Learning from changes to a minibinder for a MarR family protein

The target is a MarR family protein, shown here as a sequence that may be only one domain of it. Many proteins of this family are bacterial regulators that bind DNA. The binder is a minibinder, a small helical protein of 91 residues.

Target sequence: MSNKNKAVSVAALRRHAPEELITFRVSVLSQLLARVVESSVSQELGLSSRQWRLLVILNRLGPSTSGQVAAATHLDHSQVSRASYELTEKGLIAMATDSGDRRRQLLSATEAGIALLRQGIVGSMARQDRLRSTLSDADYEAFGRVLAVLSDEAHAMLEEGRKPK

Starting binder: MIEEFETTLKSFERLVEELEENPDDDDFSETAEQAIFQLFFILLMIDYIIEKLEEEGPDDEEAQEAIEELEEFADKAERLIKILQKMLDSN

Co-folded model of the target and the binder:
């Protein structure tokens, strides 16, 4: 004999199953998309994530010491040194003595490094186009609204948890 | 495209506010470092798009208006980066 008084509806249980939770679904999608980007950078550009991050940031900073790059990226000096060496071997960055202070060595993106950055932008836009093409205009607009609504609610929930009684 | 940058930067502003109010969270540094890189990549994309819009010439009013909006978004992204960097240096 089944115990109907203790049965919980399948629909209610499904709303709280891990695969239906908003936070779990967003987290899994975020991880998958991050892996897509990492794999694409490796396959298309021949760079590790650390090398790519350093090149992107260095290009925006302009000529910079390794200490300035470490501060901007929050990479420790050994990580910056290794990535810088690897990028220099690839001809994507160069080191030059600062004309205003000859004790300083400045890292900068080379013309080849800038060309690879442009290739990375084109690749990013192609990935965006591929993802976008799976969505109707209505679904894409709804996605934007849903992101905004959930971001607002998450912020509100964090604020409520922080308030003293 | 312009609307997308505005929405994205608003989300980063809220994340920065959350980090400012919770500097002791276990994932604070990792979250801030990731946001810094993402904002730098947004700046790279904005710079590229501005370059393409400039190819339309100074007489294209729509292109020039878009460039002005993108420059405002770039300024905001730079301010957010500096806030995040300061928080990481202070922590």
């Amino acid at each position: 004999m089944s115990n109907k008084n203790k049965a919980v509806s399948v629909a209610a249980l499904r709303r709280h199953a891990p695969e239906e939770l908003i936070t779990f679904r967003v987290s899994v999608l975020s991880q998958l998309l991050a892996r897509v980007v990492e794999s694409s950078v490796s396959q298309e550009l021949g760079l590790s994530s650390r090398q790519w991050r350093l090149l992107v940031i260095l290009n925006r900073l302009g000529p910079s010491t390794s200490g300035q790059v470490a501060a901007a990226t929050h990479l420790d000096h050994s990580q910056v040194s290794r990535a810088s060496y690897e990028l220099t071997e690839k001809g994507l960055i160069a080191m030059a003595t600062d004309s205003g202070d000859r004790r300083r060595q400045l890292l900068s993106a080379t013309e080849a490094g800038i060309a690879l950055l442009r290739q990375g932008i084109v690749g990013s836009m192609a990935r965006q186009d591929r993802l976008r093409s799976t969505l109707s205009d209505a679904d894409y607009e709804a996605f934007g609204r849903v992101l905004a609504v959930l971001s607002d609610e998450a912020h509100a929930m964090l604020e409520e948890g922080r308030k003293p009684k | 495209m312009i609307e997308e940058f505005e929405t994205t930067l608003k989300s980063f502003e809220r994340l920065v506010e959350e980090l400012e109010e919770n500097p002791d969270d276990d994932d604070f540094s990792e979250t801030a470092e990731q946001a810094i890189f993402q904002l730098f990549f947004i700046l790279l994309m904005i710079d590229y798009i501005i370059e393409k819009l400039e190819e339309e010439g100074p007489d294209d009013e729509e292109a020039q208006e878009a460039i002005e909006e993108l420059e405002e978004f770039a300024d905001k992204a730079e301010r957010l980066i500096k806030i995040l960097q300061k928080m990481l240096d202070s922590n």

Every structure and binding outcome below was computed, not measured in a laboratory.

The site on the target is mostly helical. Its greasy centre includes Trp52, Val56, Ile57, Leu61, Leu117, Ile121 and Met125. Around it lie positively charged Arg53, Arg60, Arg118 and Arg162, negatively charged Asp152 and Glu159, and His74 on a loop. The binder's second helix covers the centre, while its first and third helices reach charged residues nearby. Each mutant below is compared with the reference, the best design so far, which at first is the starting binder.

1. The first mutant carried p.Glu4Arg + p.Glu21Asp + p.Phe40Leu. In the reference, Glu4 hydrogen-bonded to the target's Tyr140, Glu21 formed a salt bridge with its Arg162, and Phe40 packed against its Ile57, Arg60 and Leu61. The mutant was predicted to bind far worse, and the reference stayed. The model gave no reliable placement, so there were no new contacts to explain the drop or to separate the three changes.

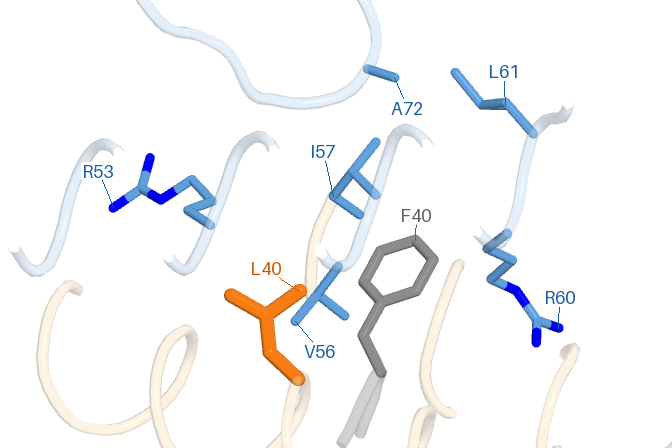
Binder change p.Phe40Leu near target residues Ile57, Arg60 and Leu61, with the old side chain in gray, the new one in orange and the target in blue. Here and below, any dashes link polar atoms that lie close in one sampled model; some don't hold up in repeat predictions, and the text doesn't count them.

2. Next came p.Asn22Ser + p.Glu33Lys + p.Phe40Lys + p.Glu51Asp. Asn22 lay against the target's Arg162, Glu33 hydrogen-bonded to its His74, Phe40 sat on Ile57, Arg60 and Leu61, and Glu51 paired with Arg118. This mutant, too, was predicted to bind far worse and was dropped. Again the modelled pose could not be trusted. One possible reason is that Lys40 brought a positive charge to a greasy spot beside the target's Arg60.

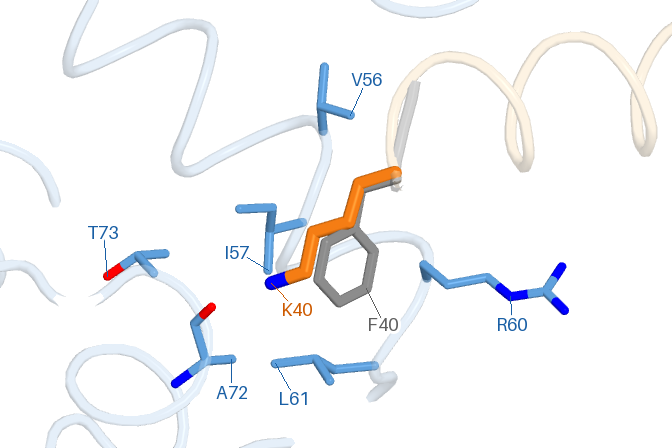
Binder change p.Phe40Lys, laid onto the earlier design's pose, near target residues Ile57, Arg60 and Leu61.

3. The third mutant combined p.Glu4Trp + p.Glu33Tyr + p.Phe40Met + p.Glu78Asn. The first three positions touched the target's Tyr140, His74 and the Ile57, Arg60 and Leu61 patch, as before; Glu78 made a salt bridge with Arg60. It was predicted to bind worse, leaving the reference in place. Tyr33 gained a side-chain hydrogen bond to the backbone of the target's Ala71, but Met40 lost Leu61 and Trp4 made only slight contact. Asn78 kept a hydrogen bond to Arg60 without the charge pairing, which may have contributed to the loss.

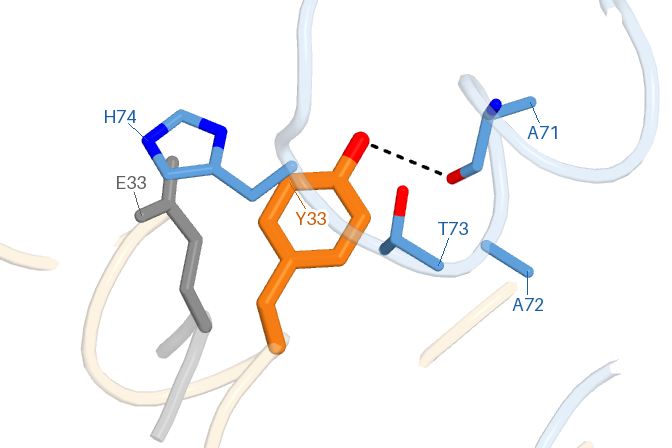
Binder change p.Glu33Tyr beside target residues Ala71, Ala72, Thr73 and His74.

4. This mutant had p.Glu18Met + p.Glu33Leu + p.Leu44His + p.Tyr48Ile. Glu18 paired with the target's Arg162 and touched Leu158, and Glu33 met His74. Leu44 was buried against Val56, Leu117 and Ile121, with Tyr48 on Ile121 and Met125. The mutant was predicted to bind far worse, so it was not kept. Without a dependable pose the cause is open, though a polar histidine at 44 probably suits that greasy patch poorly.

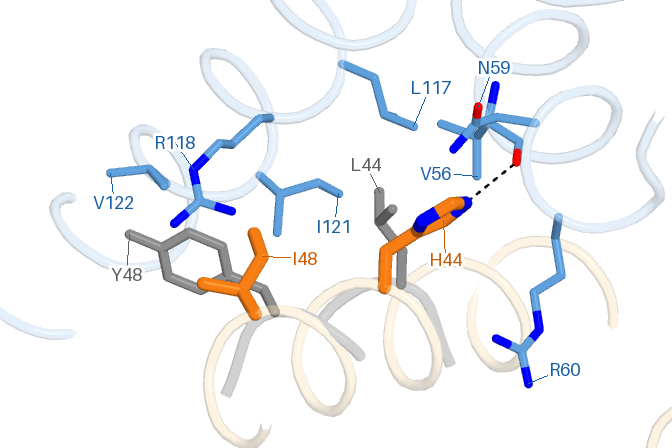
Binder changes p.Leu44His and p.Tyr48Ile near target residues Val56, Leu117, Ile121 and Val122.

5. Here the changes were p.Thr8Ser + p.Leu15Ile + p.Asn22Tyr + p.Phe40Tyr. Thr8 and Leu15 had no steady contact with the target; Asn22 lay on its Arg162, and Phe40 on Ile57, Arg60 and Leu61. The mutant was predicted to bind better and became the reference, with all four changes carried forward. Tyr22 still packed on Arg162, and Tyr40 kept Ile57 and Arg60 but not Leu61. The binder's Asp25 gained a salt bridge with Arg162 as Glu21 lost its own. Tyr40 probably worked because it keeps an aromatic ring of similar size, but the gain belongs to the group.

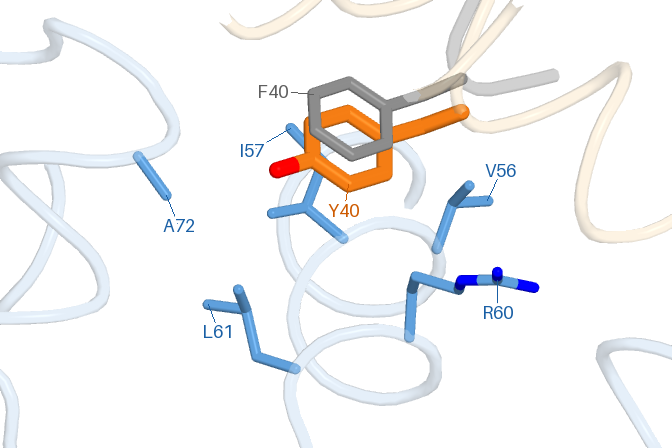
Binder change p.Phe40Tyr near target residues Ile57, Arg60 and Leu61.

6. On the new reference, p.Glu18Gln + p.Glu33Arg + p.Phe37Met + p.Tyr40Trp were tried together. Glu18 now only grazed the target's His155, Glu33 packed on His74, Phe37 covered Arg53 and Val56, and Tyr40 covered Ile57 and Arg60. The result was predicted to bind far worse, and the reference held. No trustworthy pose emerged; the larger Trp40 may have been too bulky for its spot.

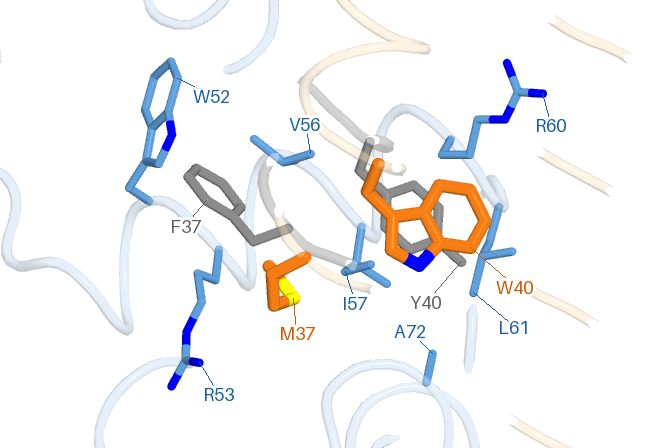
Binder changes p.Tyr40Trp and p.Phe37Met near target residues Arg53, Val56, Ile57 and Arg60.

7. The next set was p.Arg14Gln + p.Ile36Val + p.Phe41Leu + p.Glu78Arg. Arg14 paired with the target's Asp152, Ile36 lightly touched Ala72 and His74, Phe41 packed on Trp52 and Ser124, and Glu78 paired with Arg60. Far worse binding was predicted, so none of these changes was adopted. The pose was again unreliable, but Arg78 would place like charges together at the target's Arg60, a likely problem.

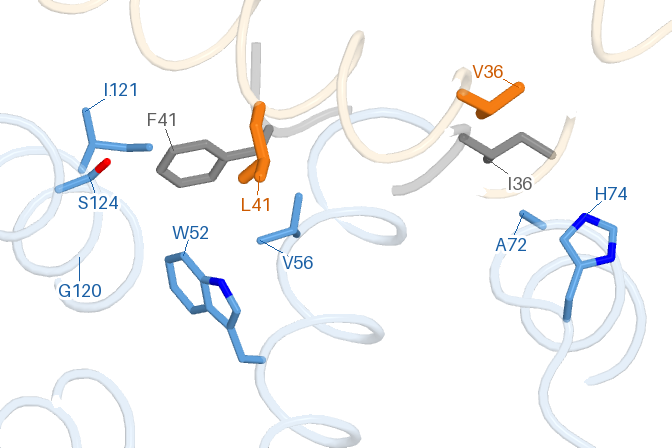
Binder changes p.Phe41Leu and p.Ile36Val near target residues Trp52, Ala72, His74 and Ser124.

8. Two changes followed: p.Glu33Tyr + p.Phe37Trp. Glu33 packed on the target's His74 and hydrogen-bonded to Arg53 through its own backbone, while Phe37 packed on Arg53 and Val56. This mutant was predicted to bind better and became the reference. Tyr33 both packed on and hydrogen-bonded to His74. Trp37 kept its old partners and added Trp52 and Ile57, probably because its larger aromatic surface covers more of the greasy centre. The pair was not tested separately.

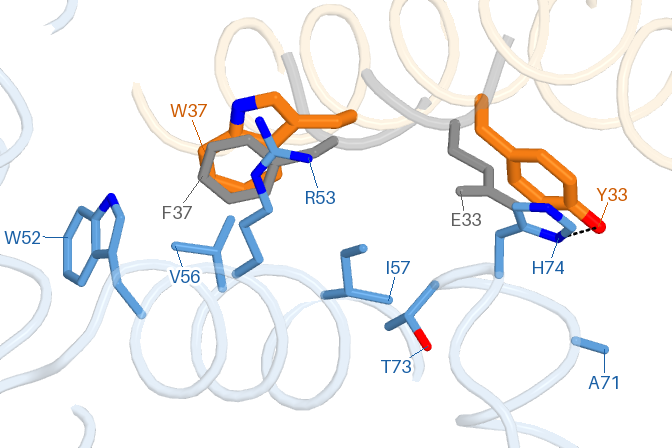
Binder changes p.Phe37Trp and p.Glu33Tyr near target residues Trp52, Val56, Ile57 and His74.

9. Then came p.Tyr48Val + p.Lys52Glu + p.Asn91His. Only Tyr48 had steady target contacts, with Ile121 and Met125. The mutant was predicted to bind better, and its three changes joined the reference. Val48 packed on the target's Arg118 and Ile121, while the binder's Phe41 and Met45 gained contact with Ile121. A smaller greasy side chain may have let these neighbours settle closer, although Ile48 had appeared in a much weaker mutant alongside other changes.

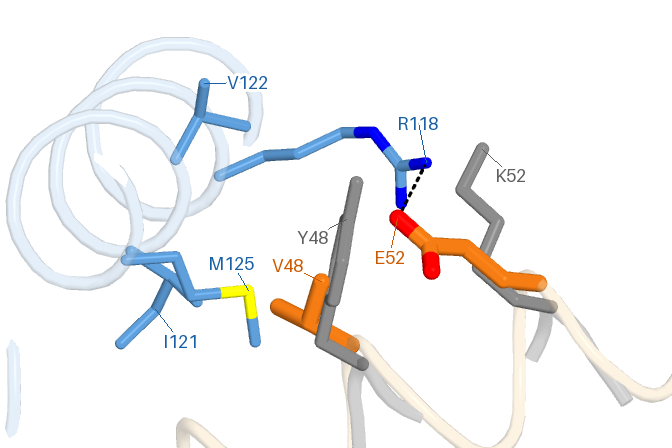
Binder changes p.Tyr48Val and p.Lys52Glu near target residues Arg118, Ile121 and Met125.

10. The mutant p.Gln34Asp + p.Gly57Met altered two positions with no steady target contact. It was predicted to bind about as well as the reference, which was retained. Neither new residue reached the target, which fits the flat result.

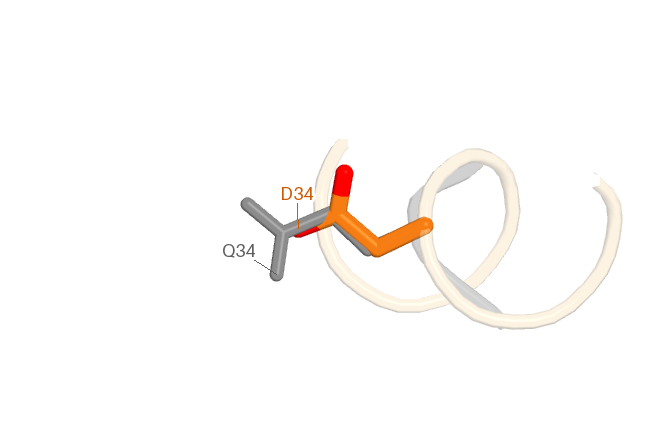
Binder change p.Gln34Asp, with no target residue close enough to be drawn.

11. Tested next was p.Tyr33Gly + p.Met45Pro + p.Glu78Asp. Tyr33 packed on the target's His74, Met45 on Ile121, and Glu78 both packed on and paired with Arg60. The mutant was predicted to bind far worse and was set aside. Gly33 only grazed His74, Pro45 moved to Met125, and Asp78 kept its salt bridge. The binder's Trp37 and Leu44 both lost Trp52. Proline tends to disrupt helices, so Pro45 may have disturbed this one.

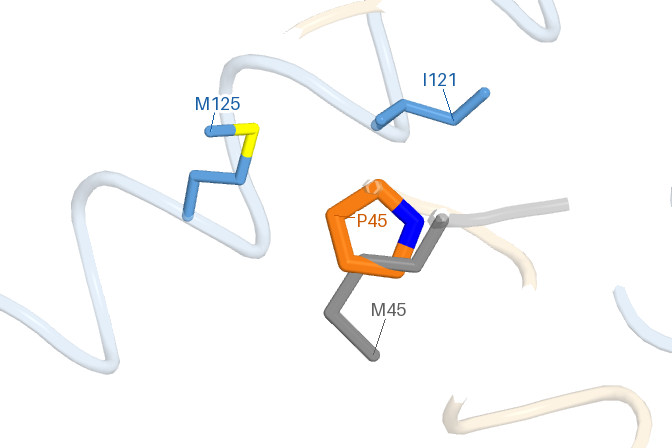
Binder change p.Met45Pro near target residues Ile121 and Met125.

12. This mutant carried p.Phe12Leu + p.Ser29Val + p.Glu30Asp + p.Glu78Asp. The first three positions had no steady target contact, and Glu78 packed on and paired with the target's Arg60. It was predicted to bind better, and all four changes entered the reference. Asp78 kept the salt bridge but not the packing, and Val29 and Asp30 lightly touched His74. The side chains of the binder's Tyr33 and Gln85 now hydrogen-bonded to the backbone of Ala71. Those bonds may have helped, but no single change can be credited.

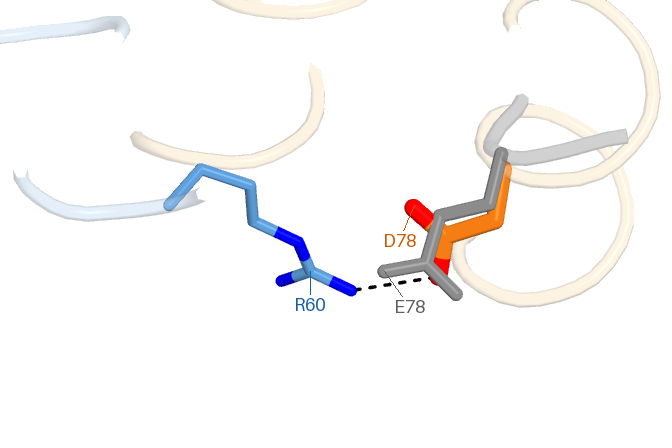
Binder change p.Glu78Asp beside target residue Arg60.

13. Two charged positions changed in p.Arg14His + p.Asp78Ala. Arg14 paired with the target's Asp152 and packed on His155; Asp78 paired with Arg60. The mutant was predicted to bind worse, so the reference remained. His14 and Ala78 made only slight contact with His155 and Arg60. Losing both salt bridges is a likely reason.

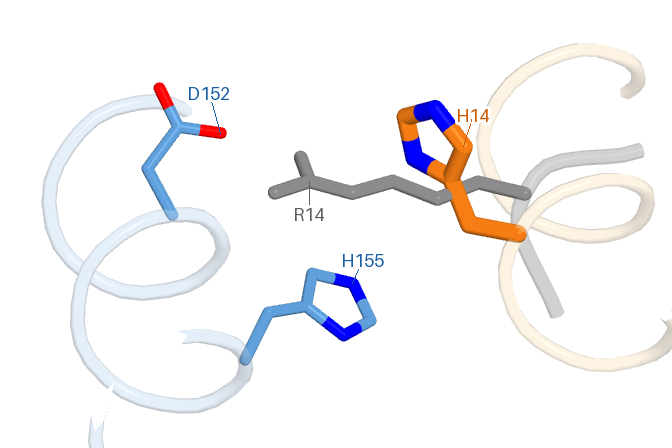
Binder change p.Arg14His near target residues Asp152 and His155.

14. The set p.Glu18Gln + p.Tyr22Lys + p.Leu43Phe + p.Glu51Pro followed. Glu18 packed on and hydrogen-bonded to the target's His155, Tyr22 did the same with Glu159 and also packed on Arg162, Leu43 lay on Arg60, and Glu51 paired with Arg118. Predicted binding was far worse, and the reference was unchanged. Gln18 and Phe43 kept their contacts, and Lys22 formed a salt bridge with Glu159, but Pro51 touched nothing steadily. Loss of the charge at 51 is one plausible cause.

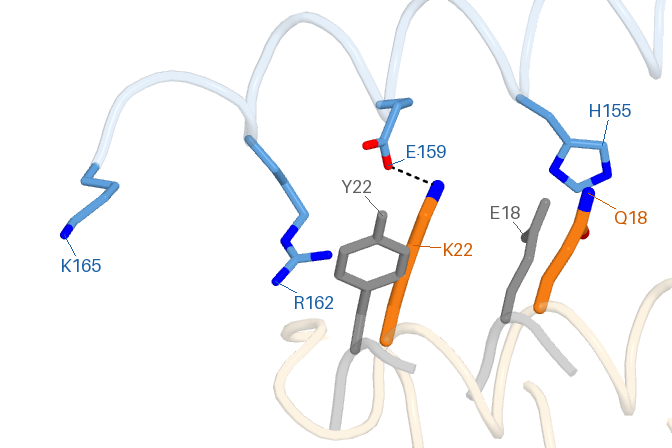
Binder changes p.Tyr22Lys and p.Glu18Gln near target residues His155, Glu159 and Arg162.

15. Neighbouring aromatics were altered in p.Tyr40Leu + p.Phe41Tyr. Tyr40 packed on the target's Ile57 and Arg60, and Phe41 on Ile121. The mutant was predicted to bind far worse and was not carried forward. Leu40 lost Ile57 but touched Val56, while Tyr41 gained a hydrogen bond to Ser124. The binder's Trp37 and Leu44 lost Trp52, and the new polar bond probably did not make up for that lost packing.

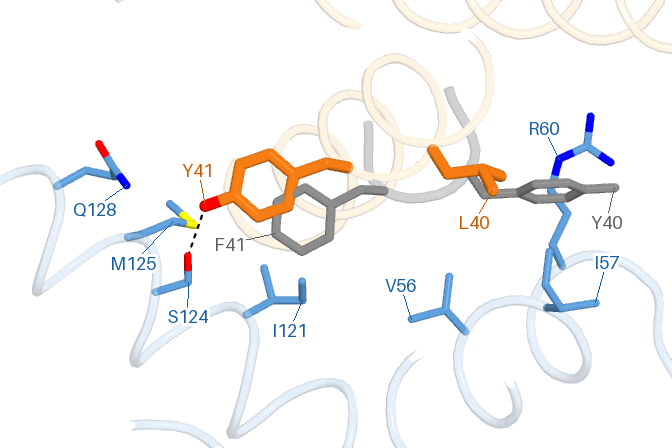
Binder changes p.Tyr40Leu and p.Phe41Tyr near target residues Ile57, Arg60, Ile121 and Ser124.

16. In p.Trp37Asp + p.Met45Tyr + p.Asp78Glu, Trp37 had packed on the target's Trp52, Arg53, Val56 and Ile57, Met45 on Ile121, and Asp78 had paired with Arg60. The mutant was predicted to bind worse, and the reference stood. Asp37 formed a salt bridge with Arg53 but lost the three greasy partners, which probably cost more than the new pairing returned. Tyr45 added Met125, and Glu78 kept its salt bridge.

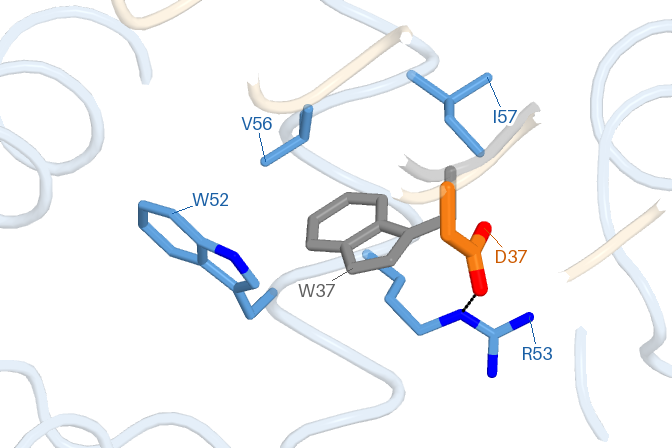
Binder change p.Trp37Asp near target residues Trp52, Arg53, Val56 and Ile57.

The best design overall was therefore the mutant from trial 12, predicted to bind far better than the starting binder.

Final binder: MIEEFETSLKSLERIVEELEEYPDDDDFVDTAYQAIWQLYFILLMIDVIIEELEEEGPDDEEAQEAIEELEEFADKADRLIKILQKMLDSH

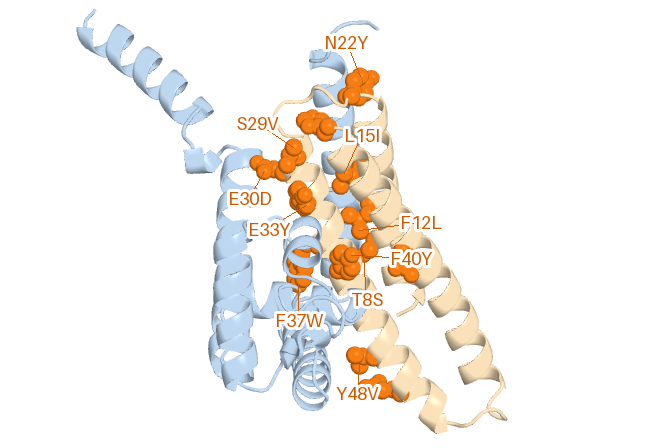
The whole final complex, with the target in pale blue, the binder in pale orange and the side chains that differ from the start as orange spheres.

What this target wants from a binder, according to the predictions, is a greasy, largely aromatic second helix framed by well-placed charges. At 37, tryptophan is favored over phenylalanine, and methionine and aspartate both appeared in weaker mutants. Position 40 favors a ring of phenylalanine or tyrosine size; leucine, methionine, lysine and tryptophan all came in losing sets. Phenylalanine at 41 and leucine at 44 are best kept, and valine serves at 48. Tyrosine at 33 is promising near the target's His74 and Ala71, though it appeared in both a weaker and a stronger mutant.

Around that core, the predictions favor Arg14 for the target's Asp152, Glu51 for Arg118, and an acid at 78 for Arg60. Either aspartate or glutamate can make that last salt bridge. Asp25 and Asp47, never varied, pair with Arg162 and Arg60. Tyrosine at 22 suits the surroundings of Glu159 and Arg162.

Things to avoid are a positive charge facing the target's Arg60, polar or charged side chains in the greasy centre, and proline within the second helix. Most changes were tested in groups, so these remain preferences to test one at a time.